An aspartate on a loop of the target lies beside a strand bearing leucine, isoleucine and phenylalanine, setting a negative charge next to a hydrophobic patch. The target is a NifB/NifX family molybdenum-iron cluster-binding protein from Cerasicoccus, and the binder is an 87-residue minibinder that meets it through two helices. All structures and outcomes here are computed predictions, which real binding may not follow.

Target sequence: MTITQNIHRLAVPVETNDGLDSKICPHFGKAPFFALVDTDGSNFECLTAESARLTGECAPIQGLTQRGCRILFGQNMGRGALLRAHEAGLLIFHAAGCRTVAEILKVHQDGLSIDLPDSALCDHHEHGHHHGHDHCECEH

Starting binder, the initial lead: SRAELNYYKRKQDYRLDVMEELMEEYREGGVSKEEKRELLRRMKFLLRQLMKNNEKLRKLSEEAYREYAKRIEEGIKEFIKFIEELQ

This is the structural model for those sequences.
Amino acid sequence: MTITQNIHRLAVPVETNDGLDSKICPHFGKAPFFALVDTDGSNFECLTAESARLTGECAPIQGLTQRGCRILFGQNMGRGALLRAHEAGLLIFHAAGCRTVAEILKVHQDGLSIDLPDSALCDHHEHGHHHGHDHCECEH
Amino acid sequence: SRAELNYYKRKQDYRLDVMEELMEEYREGGVSKEEKRELLRRMKFLLRQLMKNNEKLRKLSEEAYREYAKRIEEGIKEFIKFIEELQ
Repeated sequence: MTITQNIHRLAVPVETNDGLDSKICPHFGKAPFFALVDTDGSNFECLTAESARLTGECAPIQGLTQRGCRILFGQNMGRGALLRAHEAGLLIFHAAGCRTVAEILKVHQDGLSIDLPDSALCDHHEHGHHHGHDHCECEH
Repeated sequence: SRAELNYYKRKQDYRLDVMEELMEEYREGGVSKEEKRELLRRMKFLLRQLMKNNEKLRKLSEEAYREYAKRIEEGIKEFIKFIEELQ
């Protein structure tokens, strides 16, 4: 599939700011950056997680939405962030099998993006206890 | 919940739109037999995801399930027609 008919803006949590070569961060709430790009590969922008968040947000759901994102890729998300993404109308796909933003774009452009598995949507947090928090720390 | 119902409806809509684009590409002239096989592979994947998610939708709303099942069935019929034509 080409993406010529329905261009949307997607967001990807990433470890680095290396353009389309940016490596995906598996932990949505701990990602240092978010890569924003249109589904046709244009208009790339990389934000620090701090600048992506609106004041008071734990996860940058509203911040990404205000920047026009309608698609979010991830691997693990806290239930609170997931709920907020659903309320904001963001479509969520799983980054499994992809290492970079470029690979995500290729899979998505082909129509082969997979859904976030039910296990990643569970209410579990890093039960490695109290000091091992991931992005499972809830925001209201 | 209402938010969850709306989410799955939007995801079904999104994938049905992609499915329609693939079917349009399949119908275009000048598409090679190998390209047609690749389009069919992608259509098959989309139909699998659509059917899987429609079962999740069924748990949320029988009415929504029936509406999307009808659209998915139409896609399945076209997919089968394409398979037969490629033979």

## Mutant 1: E21I and E25Y

On the binder's first helix, Glu21 rests against target Gln5, while Glu25 has no stable partner. In the model, these mutations seem not to matter for binding. Ile21 reaches target Ile3 and Gln5, and Tyr25 meets Met1 and Ile3, but the added hydrophobic contact brings no clear benefit. The starting design remains the current lead.

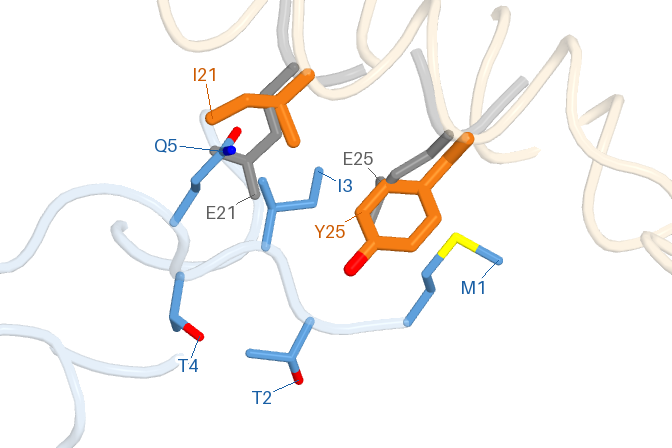
E21I and E25Y near target Met1 to Gln5, with old side chains gray, new ones orange and target residues blue. Each close-up shows one of several predicted models, with close polar atoms joined by dashes; the discussion ignores those that don't recur across predictions.

## Mutant 2: Y7L and E21K

Binder Tyr7, on the first helix, lies against target His86 and Leu91 and hydrogen-bonds to the Ile92 backbone; Glu21 touches target Gln5. The prediction is a large regression from the current lead. Leu7 contacts target His86 and Gly89 but cannot make the hydrogen bond, and Lys21 only grazes Thr4 and Gln5. Either loss could be responsible, and neither mutation is kept.

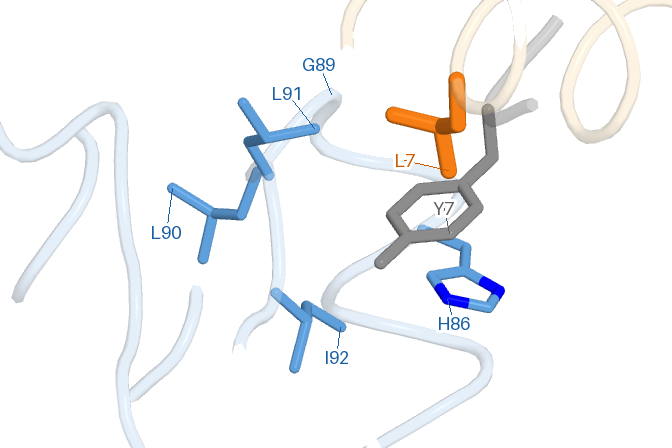
Y7L beside target His86, Gly89, Leu91 and Ile92.

## Mutant 3: Y7S and R42E

Tyr7 is replaced along with the binder's second-helix Arg42, which contacts target Asp110 and Leu112 and hydrogen-bonds to the Asp110 backbone. This mutant is predicted to bind far less tightly and is dropped. Ser7 reaches only target His86, while Glu42 brings a negative charge close to Asp110. Lost contact with the strand and charge repulsion may both contribute.

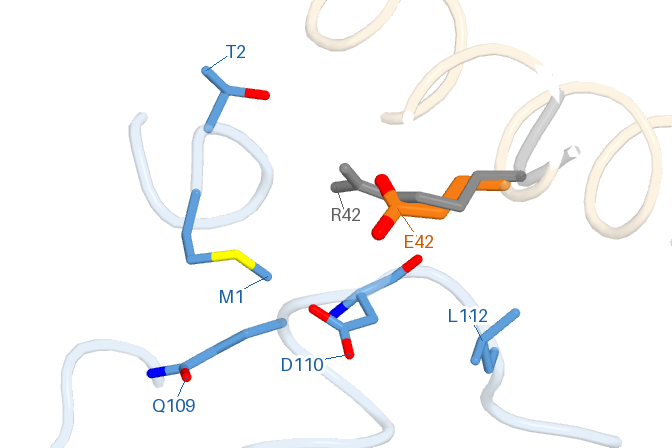
R42E beside target Asp110 and Leu112.

## Mutant 4: E21K and N53D

Binder Glu21 touches target Gln5, and second-helix Asn53 hydrogen-bonds to target Asp115. With both mutated, the modelled association is much weaker, so the lead stands. Asp53 turns a hydrogen-bond donor into a like charge beside the target aspartate, a plausible penalty. Lys21, again making little contact, also appears in mutant 2 and may share the blame.

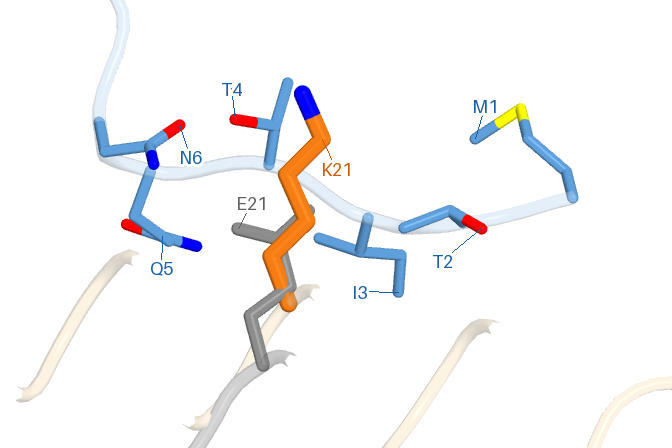
E21K near target Thr4, Gln5 and Asn6.

## Mutant 5: R42K and K56H

Binder Arg42 lies against target Asp110 and Leu112, whereas Lys56, further along the second helix, has no lasting contact. Introducing these mutations lowers the predicted affinity, and they are discarded. Lys42 forms a salt bridge with target Asp110, but loses the backbone hydrogen bond and Leu112 and approaches the like-charged Lys106. His56 stays clear of the target, suggesting that positive charge alone cannot replace arginine's broad guanidinium group.

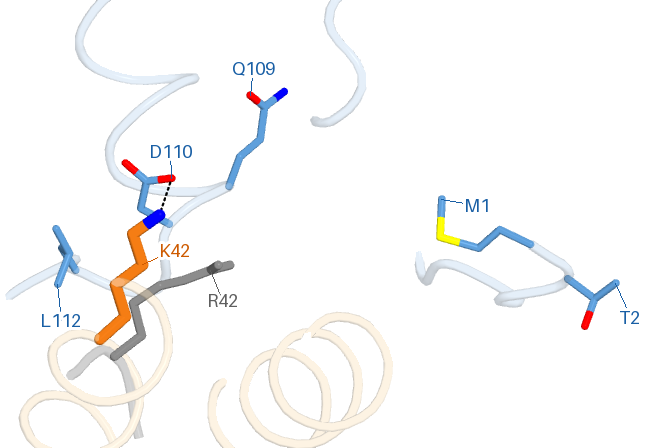
R42K beside target Asp110 and Leu112.

## Mutant 6: R42F and L46T

Arg42, the binder's partner for target Asp110, changes together with Leu46, which just brushes target Gly111. In the prediction, the pair seems to hurt binding badly and is not retained. Phe42 touches target Met1, Asp110 and Leu112 but offers the aspartate no polar partner. Thr46 remains marginal at the interface, though losing a leucine could also unsettle the binder's own helices.

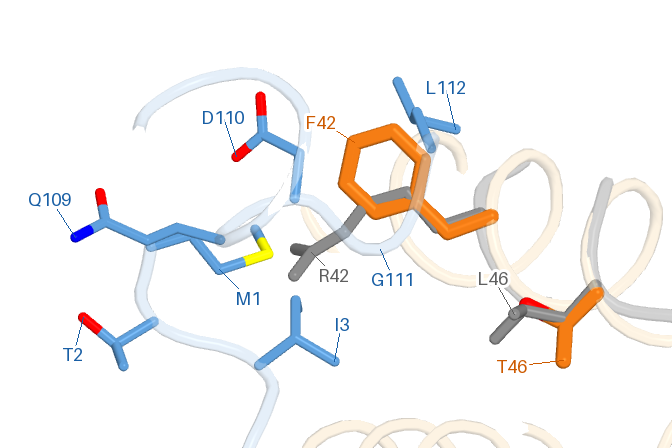
R42F and L46T near target Met1, Asp110, Gly111 and Leu112.

## Mutant 7: K11R and E25Q

On the binder's first helix, Lys11 contacts target Phe93, hydrogen-bonds to the Ile92 backbone and forms a salt bridge with Asp115; Glu25 is unengaged. The computed result is essentially no change, and the lead stays. Arg11 pairs with target Asp115 and Asp118 but leaves Ile92 and Phe93, perhaps an even trade. Gln25 only skims target Met1 and Thr2.

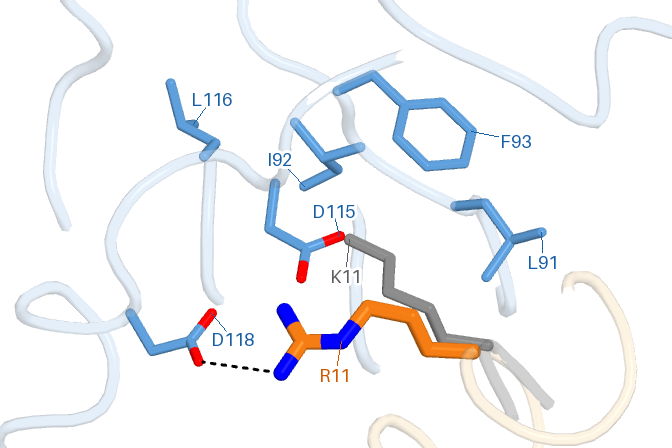
K11R among target Ile92, Phe93, Asp115 and Asp118.

## Mutant 8: L22F and E25Q

Neither Leu22 nor Glu25, both on the binder's first helix, holds a steady contact with the target. The mutant is predicted to bind more tightly and becomes the current lead. Phe22 nestles against target Thr2, Ile3, Asp110 and Gly111, and Gln25 hydrogen-bonds to the Thr2 backbone. Binder Val18 and Glu21 also gain contact with target Ile3. The ring may hold the target's N-terminus against the neighbouring loop. Gln25 brought no gain in mutant 7, which points toward Phe22, although the two may cooperate.

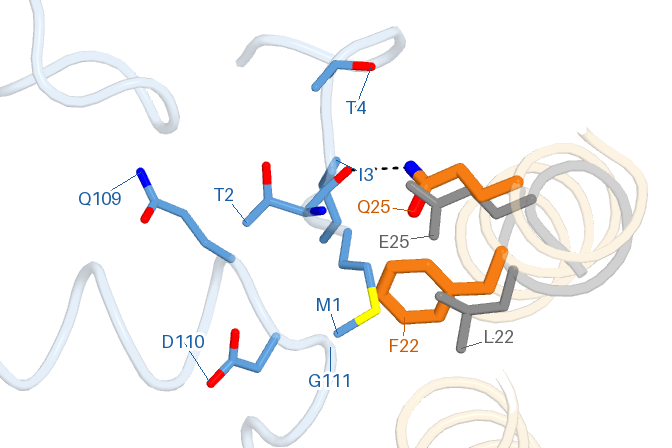
L22F and E25Q near target Thr2, Ile3, Asp110 and Gly111.

## Mutant 9: Y7H and R15H

Binder Tyr7 spans target His86, Leu91 and Ile92, while first-helix Arg15 hydrogen-bonds to the target Ser113 backbone and forms a salt bridge with Asp115. The modelled association is weaker than in the current lead, which is retained. His7 still touches all three of tyrosine's partners and hydrogen-bonds to the target Leu90 backbone. The shorter, mostly neutral His15 loses both polar links, making it the likelier cause.

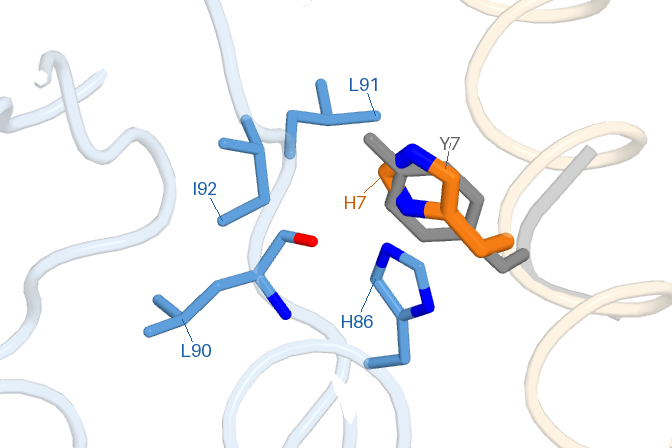
Y7H beside target His86, Leu90, Leu91 and Ile92.

## Mutant 10: Y14N and D17A

Tyr14, on the binder's first helix, contacts target His8, Ile71, Leu91 and Phe93 and hydrogen-bonds to His108; Asp17 lightly touches target Asn6. Introducing these mutations leaves the predicted affinity about the same, and they are not adopted. Asn14 retains only target Leu91, and Ala17 remains peripheral. The contacts do not explain why losing the ring costs so little.

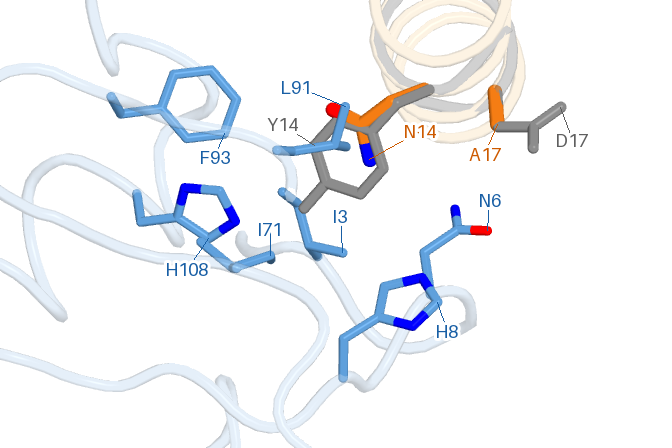
Y14N and D17A near target Asn6, Ile71, Leu91, Phe93 and His108.

## Mutant 11: Y7H and K11Q

Binder Tyr7 and Lys11 both hydrogen-bond to the target Ile92 backbone, with Tyr7 also touching His86 and Leu91, and Lys11 touching Phe93 and pairing with Asp115. In the model, the mutations seem to help binding, and both join the current lead. His7 sits against target His86 and Ile92. Gln11 lies across Leu91 and Phe93 and hydrogen-bonds to Asp115 and the Ile92 backbone, while binder Arg10 gains a bond to the target Gly89 backbone. A neutral amide may suit this partly hydrophobic spot, but neither mutation is tested alone.

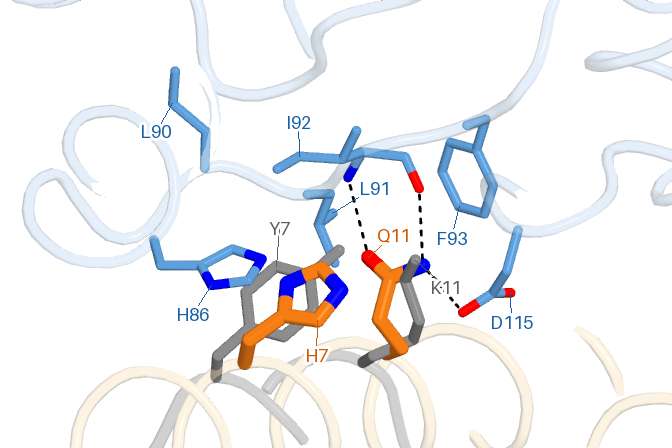
K11Q and Y7H beside target His86, Leu91, Ile92, Phe93 and Asp115.

## Mutant 12: Y14F and F45H

Binder Tyr14 now contacts target Leu91, Phe93 and His108, and second-helix Phe45 rests on target Leu112 and Ile114. The prediction shows no real change from the current lead, which stays. Phe14 keeps those neighbours without the His108 hydrogen bond. His45 gives up target Ile114 but hydrogen-bonds to the backbone of Leu112 and Ser113, possibly in compensation.

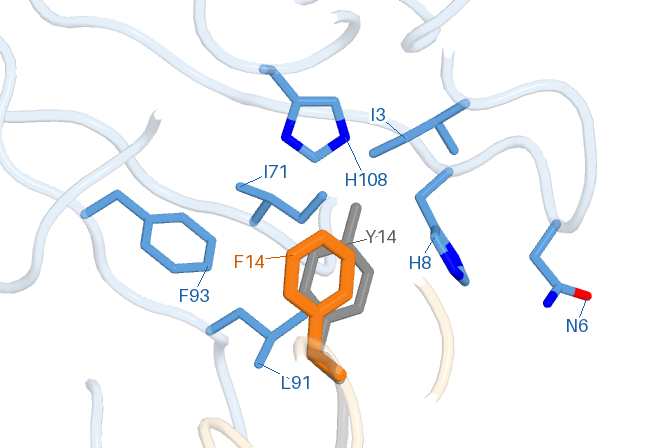
Y14F beside target Leu91, Phe93 and His108.

## Mutant 13: A3V and F45H

Ala3, early in the binder's first helix, grazes target His86 and Glu87, while Phe45 covers target Leu112 and Ile114. This mutant is expected to bind about as tightly as the current lead and does not replace it. Val3 makes fuller contact with the same pair, to no evident benefit. His45 repeats its backbone hydrogen bonds, again suggesting that a polar ring is tolerated here.

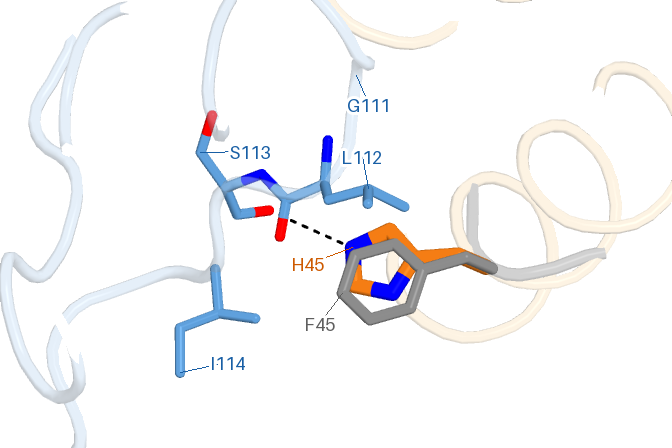
F45H beside target Leu112, Ser113 and Ile114.

## Mutant 14: E4R and F45M

Binder Glu4, on the first helix, has only glancing contact with target His86, and Phe45 meets target Leu112 and Ile114. The computed association is weaker, so both mutations are dropped. Met45 loses target Ile114 without gaining the hydrogen bonds that histidine makes, which may explain the difference. Arg4 stays peripheral, but its charge reversal cannot be excluded, nor can a shift of binder Val18 and Glu21 away from target Ile3.

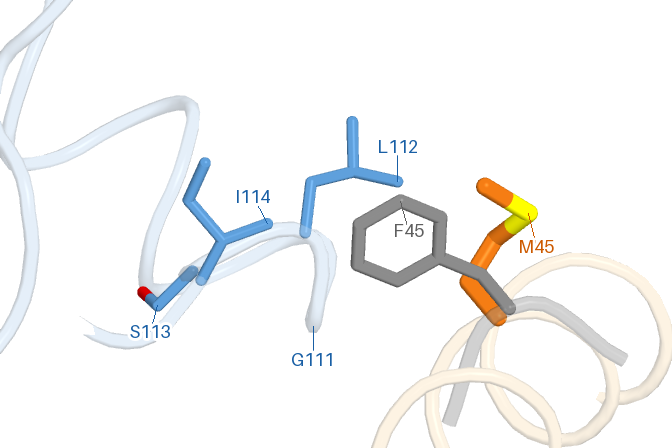
F45M beside target Leu112 and Ile114.

## Mutant 15: R15E and E38I

Binder Arg15 links to target Asp115 and the Ser113 backbone, and second-helix Glu38 touches target Met1. Introducing these mutations sharply lowers the predicted affinity, leaving the lead in place. Glu15 faces target Asp115 with a like charge, and Ile38 loses Met1. Repulsion replacing a salt bridge is the likelier reason, consistent with the setback in mutant 9.

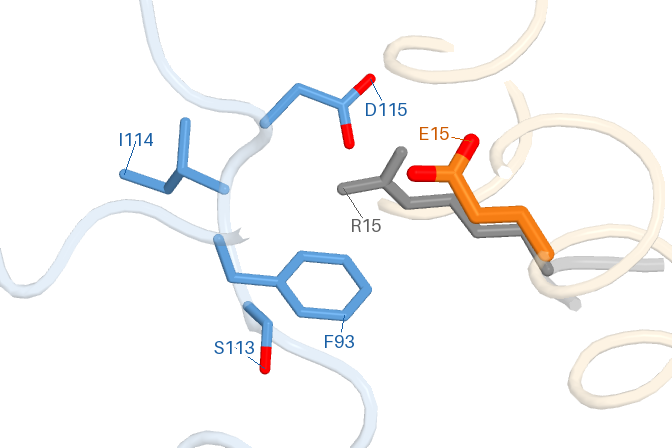
R15E beside target Ser113 and Asp115.

## Mutant 16: E35R and R41L

On the binder's second helix, Glu35 contacts target Met1, and Arg41 brushes target Leu112. In the model, these mutations seem to make little difference to binding and are not carried forward. Arg35 only skims target Thr2, and Leu41 has no stable partner, suggesting that both positions lie at the tolerant rim.

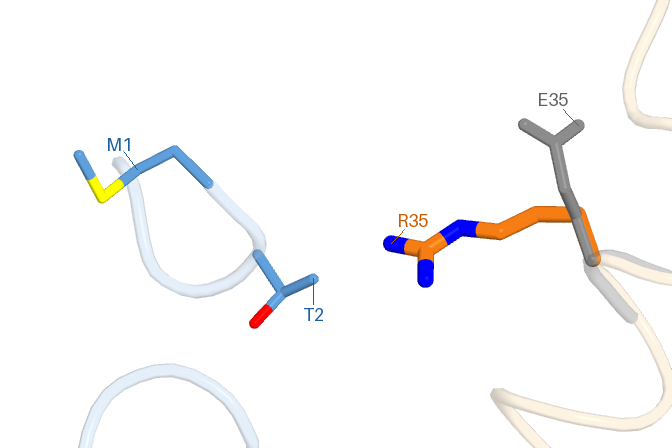
E35R near target Met1 and Thr2.

## The final design

The best design is mutant 11, carrying Y7H, K11Q, L22F and E25Q. It is predicted to bind better than the starting design, and its interface is modelled with confidence.

Final sequence: SRAELNHYKRQQDYRLDVMEEFMEQYREGGVSKEEKRELLRRMKFLLRQLMKNNEKLRKLSEEAYREYAKRIEEGIKEFIKFIEELQ

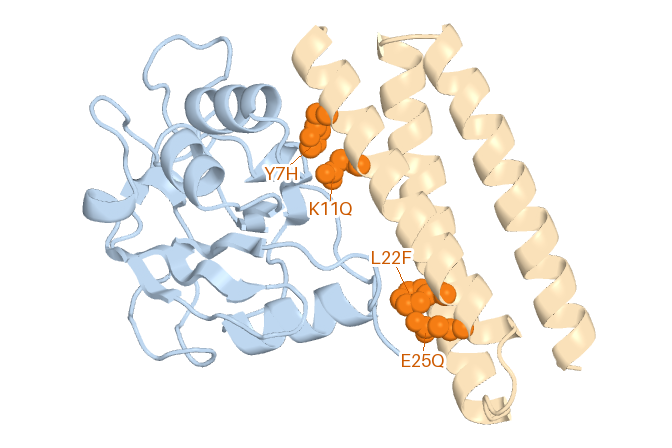
The final complex, with the target pale blue, the binder pale orange and side chains that differ from the start as orange spheres.

## What the target wants

The predictions favor arginine at binder positions 15 and 42, facing target Asp115 and Asp110, and a neutral hydrogen-bond donor such as Asn53 near Asp115. Along the target strand from Leu91 to Phe93, they favor a ring at binder position 7 and a polar side chain at 11, with histidine and glutamine the best pair tried. At the target's N-terminus, they favor binder Phe22 together with Gln25. Binder position 45 accepts phenylalanine or histidine against target Leu112, while position 14 is more forgiving than its contacts suggest.

Above all, the predictions argue against acidic side chains at binder positions 15, 42 and 53, close to the target's aspartates. Leucine or serine at 7, lysine at 21, histidine at 15, lysine or phenylalanine at 42 and methionine at 45 also appear only in mutants predicted to bind less well. Because mutations always come in pairs, each of these individual preferences remains an inference.